Designing a nanobody against a LytTR family domain

The target was a LytTR family DNA-binding domain-containing protein from Bacteroidaceae, possibly just one domain of it.

Target sequence: MTIPNVSIPLSDILYIEALGNYVKIVRISGGHVLTRSNLKAIADLLPDEAFLRIHRSYVIAVGRVEQFTKNQVKLTGKDVVLPIGDCYAAQVIAVLSGSV

Starting nanobody (VHH): QVQLVESGGGVVQPGRSLRLSCAASGSISSIGVMGWYRQAPGKQRELVASIFSEIDETNYADSVKGRFTISRDNSKNTMYLQMNSLKPEDTAVYYCYASDDAGVDSNRLPENPYWGQGTQVTVSS

Here is the predicted structure of the unmutated complex.
């Protein structure tokens, strides 16, 4: 399954970062794709059960969460720690507590 | 058509620095991303660094992160690669590239890129 304008398997997506008018899609397998889009548009196309917006700038693969706190998420395989935005915290904690 | 001309390659000892330049000319208004690839003998061409035209975003290969810095002077349509703390494994032909699509996949050569002629960088004691 592919994201529009980007040919990446969903199973290979670790997280997605907003960078102005671009998104950076970071692969589990290594490397990344940078493409012109916005985070809302990408998030709306992703399966809700597999991906979660945790910050105005970040969407993560829920199945790759190793640890989380009230304000951070650590992802597997890359030693990546990302912030949870204040506006996202309640929903993020609810989802991650239920799916981990 | 876009023409890319590299300069600044050479032979240096480990631990030293080089600065590569890439001057762009021609139909450059459509260029969304520029960067550097390198090719060592017997290996495939690999991404070193890229810089985007519309955002202040740079990307680096893990092997050069912290040592190399990409920058651009838009008034001269010139991109630079500052290479510090050079190692023998940095020895390669370095190619400037440009693409009209800002989409970049770090694991693939860009589709329909413009390439420079290449400049040799040799790091040996």
């Amino acid at each position: 399954m592919t994201i529009p304008n980007v040919s990446i398997p969903l199973s290979d997506i670790l997280y997605i970062e907003a960078l102005g008018n671009y998104v950076k899609i970071v692969r589990i397998s290594g490397g990344h794709v940078l493409t012109r889009s916005n985070l809302k548009a990408i998030a709306d196309l992703l399966p809700d059960e597999a991906f979660l917006r945790i910050h105005r700038s970040y969407v993560i693969a829920v199945g790759r969460v190793e640890q989380f706190t009230k304000n951070q998420v650590k992802l597997t395989g890359k030693d990546v720690v990302l912030p949870i935005g204040d506006c996202y915290a309640a929903q993020v904690i609810a989802v991650l507590s239920g799916s981990v | 058509q876009v023409q890319l001309v590299e300069s600044g390659g050479g032979v240096v000892q480990p631990g030293r620095s080089l600065r590569l330049s890439c001057a762009a000319s021609g139909s450059i208004s459509s260029i969304g991303v520029m960067g550097w690839y390198r090719q060592a003998p017997g290996k495939q061409r690999e991404l070193v660094a890229s810089i985007f035209s519309e955002i202040d975003e740079t990307n680096y290969a893990d092997s050069v992160k912290g040592r190399f810095t990409i920058s651009r002077d838009n008034s001269k349509n010139t991109m630079y690669l500052q290479m510090n703390s050079l190692k023998p494994e940095d020895t390669a032909v370095y190619y400037c590239y440009a693409s009209d699509d800002a989409g970049v996949d770090s694991n693939r050569l860009p589709e329909n890129p413009y390439w420079g002629q290449g400049t040799q960088v040799t790091v040996s004691s």

The site lay mainly on the target's β-strands. The nanobody's CDR2 loop covered target Leu19, Tyr22 and Leu34 and reached Arg36, while CDR3 ran alongside target residues 32 to 34. All structures and binding effects here were computed, not observed. Numbering is sequential along each chain, with no antibody scheme. Every substitution was made in the nanobody's running best, initially the starting design.

1. Gly103Ile/Val104Ile/Ser106Pro altered CDR3, where Gly103 grazed target Leu34 and Thr35, and Val104 and Ser106 made backbone hydrogen bonds with target Leu34 and His32, respectively. Predicted binding was essentially unchanged, and the starting design stayed. Ile103 reached target Asn5 and Val6, and Ile104 met Tyr22, but proline, lacking a backbone NH, only rested against His32. Gains and losses may have cancelled.

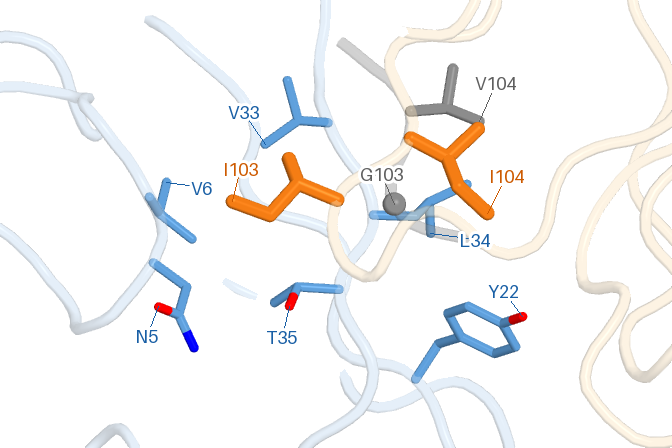
Gly103Ile and Val104Ile near target Asn5, Val6, Tyr22 and Leu34, with old side chains gray, new ones orange and target residues blue. Dashes in these pictures mark polar contacts in a single prediction; a bond that most other predictions lack is treated as absent in the text.

2. Ala102Ser/Asn107Ser replaced an alanine lying against target Tyr22 and an asparagine that touched target Arg27 and hydrogen-bonded to Gly30's backbone. The candidate was predicted to bind more weakly and was dropped. It could not be placed reliably, leaving the cause open.

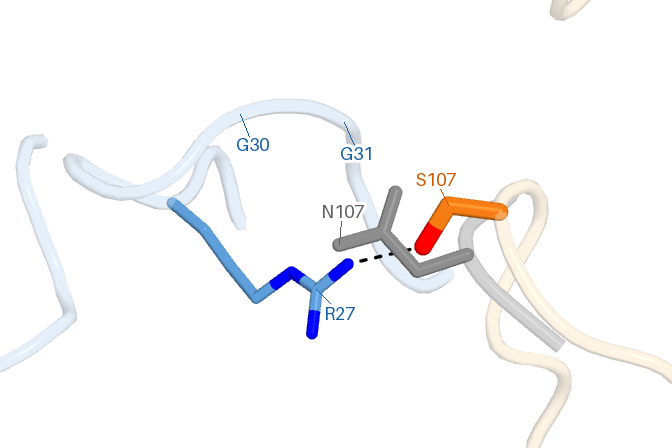
Asn107Ser beside target Arg27, Gly30 and Gly31.

3. Gly103Phe/Asn107Gln enlarged the glycine near target Leu34 and Thr35 and lengthened the amide contacting target Arg27 and Gly30. Weaker binding was predicted, so neither was kept. With no dependable model of the complex, neither could be singled out.

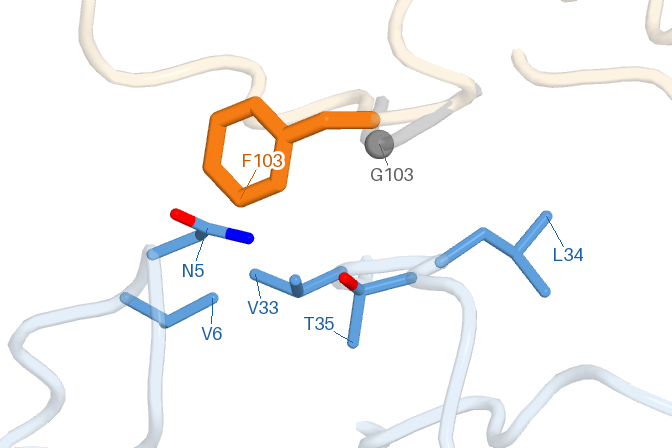
Gly103Phe near target Asn5, Val6, Leu34 and Thr35.

4. Asn107Asp alone changed the residue contacting target Arg27 and Gly30. It was predicted to bind more weakly and was discarded, its position on the target uncertain. Aspartate's side chain ordinarily cannot donate a hydrogen bond, so it may have lost the link to Gly30.

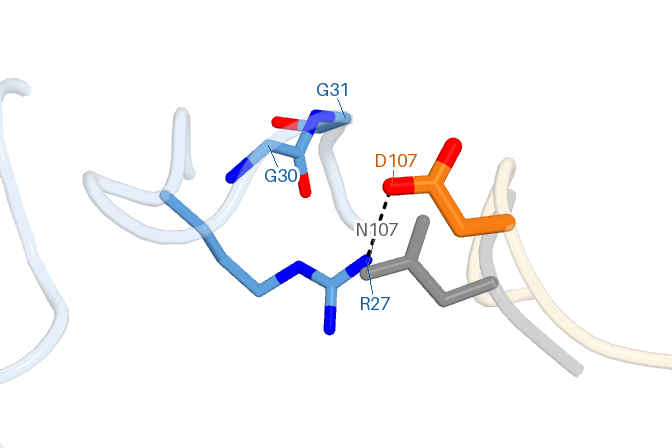
Asn107Asp beside target Arg27, Gly30 and Gly31.

5. Ala102Pro/Ser106Arg changed the residues touching target Tyr22 and His32, respectively. Predicted binding weakened, and the starting design remained. No convincing arrangement emerged, so either proline's rigidity or arginine's bulk and charge could have been responsible.

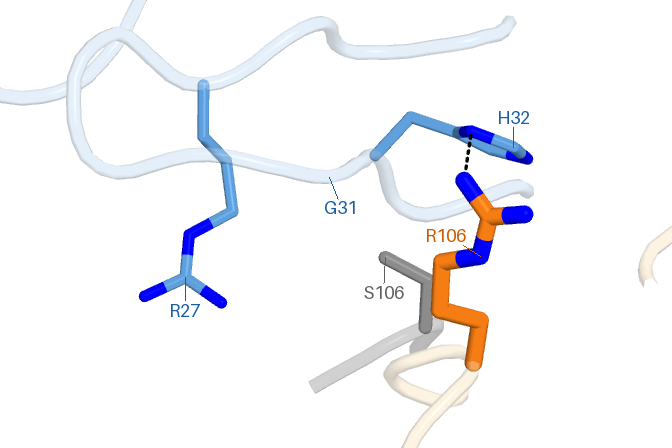
Ser106Arg near target Arg27, Gly31 and His32.

6. Val104Phe put an aromatic ring on the residue paired, backbone to backbone, with target Leu34. This candidate was predicted to bind more tightly and became the running best. The pairing survived, the ring settled against target His32 and Leu34, and nanobody Asp101 gained a hydrogen bond to target Tyr22. The ring probably covered surface that valine had left exposed.

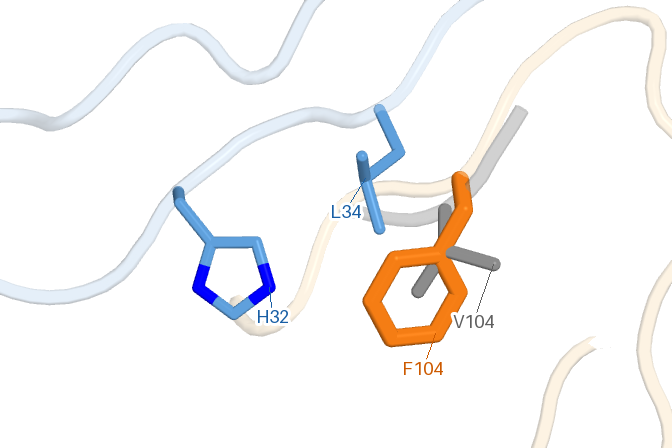
Val104Phe beside target His32 and Leu34.

7. Ser106Arg, now on its own, replaced the serine hydrogen-bonded to target His32. The prediction was for much weaker binding, and serine stayed. No trustworthy placement was found, but a long, positive side chain plausibly fitted poorly so near target Arg27.

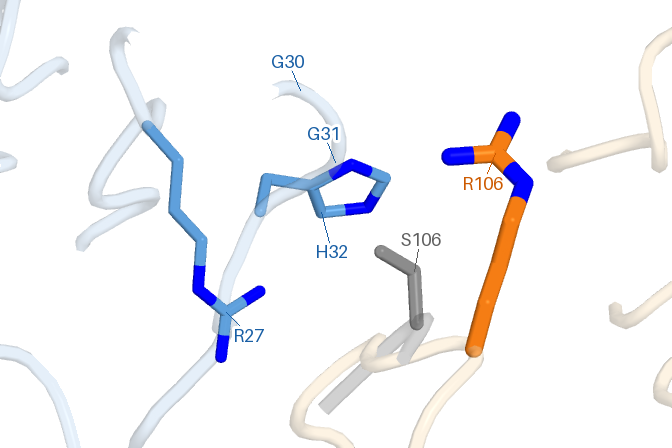
Ser106Arg, laid onto the earlier design's pose, near target Arg27, Gly30, Gly31 and His32.

8. Asn59Thr/Asp105Glu/Ser106Gln changed Asn59 and Ser106, both hydrogen-bonded to target His32, and Asp105, which formed a salt bridge with target Arg27 and touched Val33. The candidate was predicted to bind far more weakly and was set aside. Its binding mode was unresolved, though these polar contacts may have depended on side-chain length and shape.

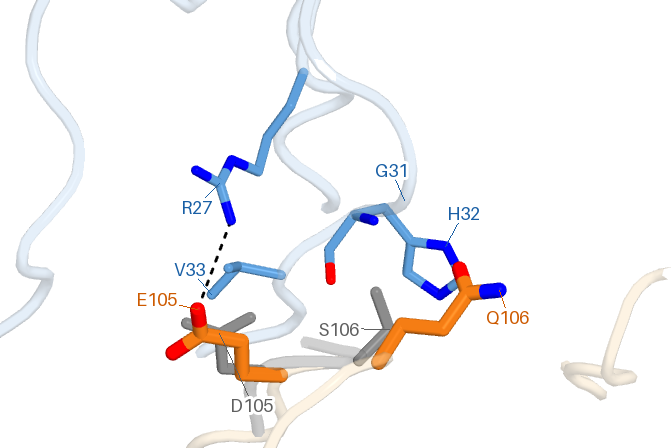
Ser106Gln and Asp105Glu near target Arg27, His32 and Val33.

9. Asn107Ser, this time alone, shortened the residue touching target Arg27 and Gly30. Binding was predicted to weaken, so asparagine remained. Serine hydrogen-bonded to Arg27 but no longer to Gly30. Together with the aspartate result, this suggested that the Gly30 bond mattered, and glutamine may have been too long to make it.

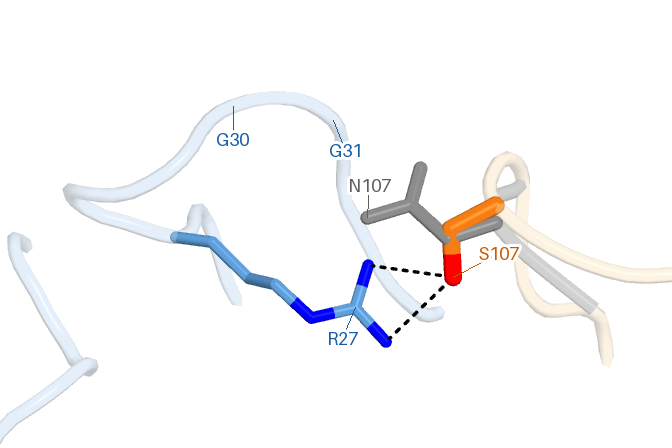
Asn107Ser beside target Arg27, Gly30 and Gly31.

10. Ala102Met/Leu109Pro changed an alanine that now only brushed target Thr35 and a leucine with no lasting target contact. Tighter binding was predicted, and both were carried forward. Met102's backbone hydrogen-bonded to target Asn5, while nanobody Asn107 stopped leaning on target Arg27. Pro109 made no consistent contact but may have stiffened CDR3, and the two effects could not be separated.

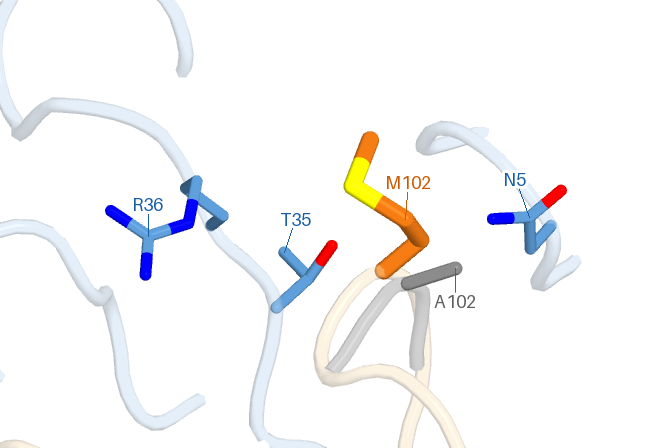
Ala102Met near target Asn5, Thr35 and Arg36.

11. Gly103Val added a branched side chain where glycine skimmed target Asn5, Leu34 and Thr35. The candidate was predicted to bind more weakly and was not kept. Yet Val103 lay against target Asn5 and Val6, and nanobody Met102 gained a backbone bond with target Arg36. These gains did not explain the result, and perhaps valine strained the loop.

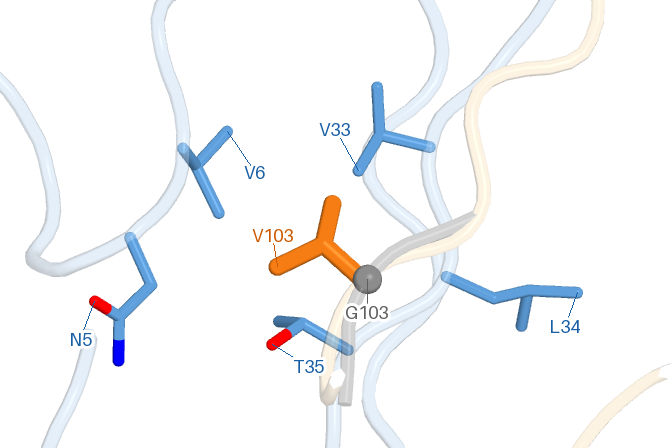
Gly103Val near target Asn5, Val6, Leu34 and Thr35.

12. Gly103Val/Phe104Ile changed the same glycine and removed the ring resting on target Leu34. Predicted binding fell sharply, leaving the running best in place. Val103 touched target Val6, Ile104 kept only the backbone pairing, and nanobody Asp101 lost its contacts with target Tyr22 and Arg36. Since valine alone had cost less, losing the ring probably hurt in this setting.

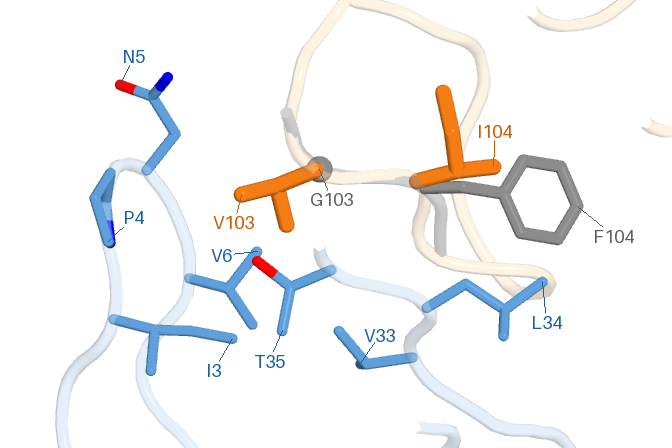
Gly103Val and Phe104Ile near target Asn5, Val6 and Leu34.

13. Phe52Val/Glu57Val/Phe104Ile changed three residues touching target Leu34. Phe52 also contacted target Tyr22, and Glu57 formed a salt bridge with target Lys24. The candidate was predicted to bind more tightly and became the running best. Both valines kept the nonpolar contacts, and Ile104 kept its backbone pairing. Nanobody Glu54 gained contacts with target Asn21 and Tyr22, and nanobody Ile55 with Leu34, although Asp101 left Tyr22 and Asn59 no longer lay against His32. Smaller side chains may have let CDR2 sit closer, but no single substitution could be credited.

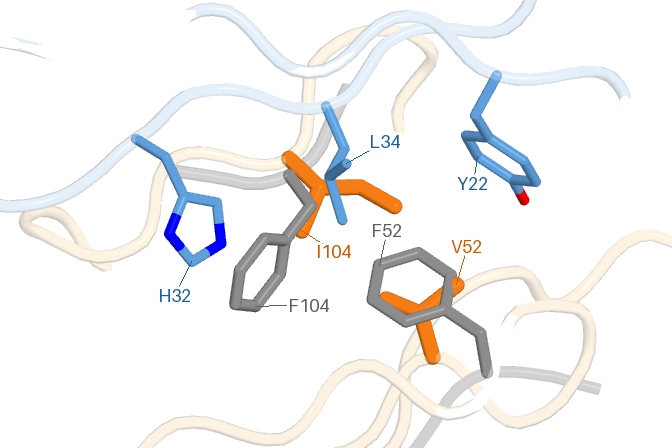
Phe104Ile and Phe52Val near target Tyr22, His32 and Leu34.

14. Gly32His/Glu54Thr replaced a CDR1 glycine at the edge of target Tyr22 and a glutamate that touched Tyr22, hydrogen-bonded to target Asn21 and formed a salt bridge with Arg36. Much weaker binding was predicted, and both were rejected. The new histidine hydrogen-bonded to Arg36, but Thr54 merely grazed Tyr22, and nanobody Met102 lost a backbone bond to target Thr35. Histidine probably could not replace the lost charge pair.

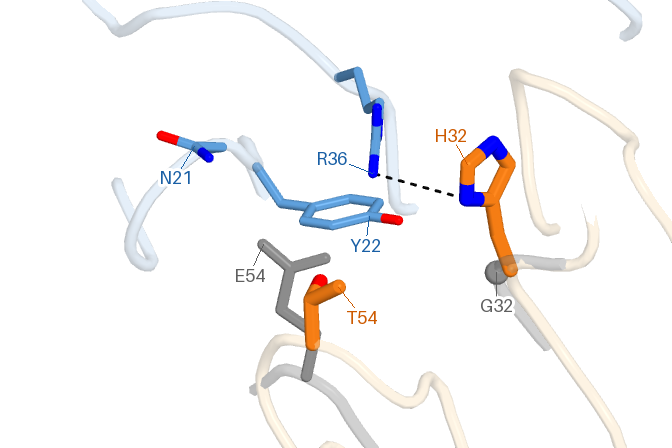
Glu54Thr and Gly32His near target Asn21, Tyr22 and Arg36.

15. Glu54Val/Ile104Val/Asp105Trp replaced the acidic partners of target Arg36 and Arg27 and trimmed the residue paired with target Leu34. The candidate was predicted to bind far more weakly and was dropped. It had no credible modelled placement, and losing both salt bridges was a plausible cause.

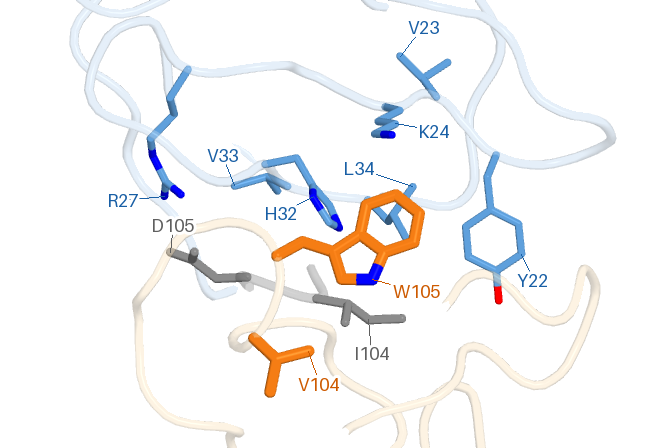
Asp105Trp and Ile104Val, laid onto the earlier design's pose, near target Arg27, Val33 and Leu34.

16. Ile104Val/Ser106Asp altered the residues whose backbones paired with target Leu34 and His32. Predicted binding was much weaker, so the running best stood. The complex could not be modelled with confidence. Valine had been compatible with the starting pose, which cast suspicion on aspartate without isolating it.

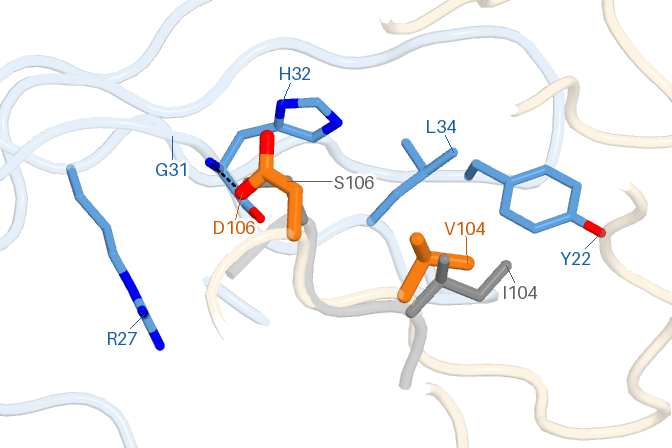
Ser106Asp and Ile104Val near target Arg27, His32 and Leu34.

The best design overall was candidate 13, differing from the start by Phe52Val/Glu57Val/Ala102Met/Val104Ile/Leu109Pro. It was predicted to bind far more tightly than the starting nanobody, with moderate confidence in the modelled interface.

Final sequence: QVQLVESGGGVVQPGRSLRLSCAASGSISSIGVMGWYRQAPGKQRELVASIVSEIDVTNYADSVKGRFTISRDNSKNTMYLQMNSLKPEDTAVYYCYASDDMGIDSNRPPENPYWGQGTQVTVSS

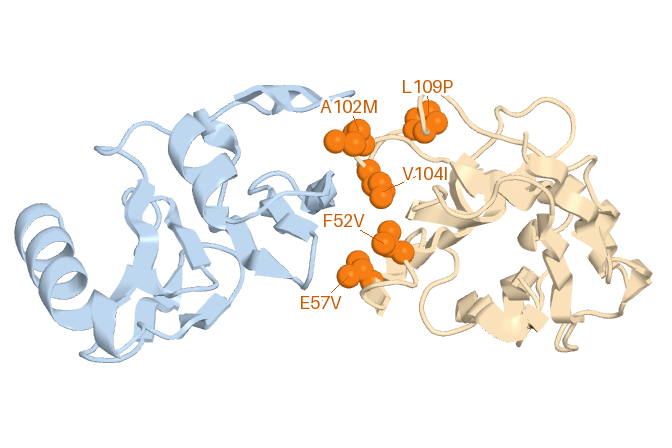
The whole final complex, with the target pale blue, the nanobody pale orange and side chains that differ from the start as orange spheres.

The predictions favored a binder whose CDR3 paired with the target's strand, joining nanobody positions 104 and 106 to target Leu34 and His32. Position 104 suited a hydrophobic side chain, phenylalanine or isoleucine depending on its neighbours, and 106 suited a small serine. Nanobody Met102 and Gly103 extended the backbone bonding to target Pro4, Asn5 and Thr35. In CDR2, the aliphatic Val52, Ile55 and Val57 covered the target's Leu19, Tyr22 and Leu34 patch. Around this core, the favored polar residues were Glu54 facing target Arg36, Asp105 facing target Arg27 and Asn107 reaching target Gly30.

The predictions argued against valine at 103, long or charged residues at 106 and replacing Asn107. They also disfavored changing either salt-bridging acid, although those were only tested alongside other substitutions.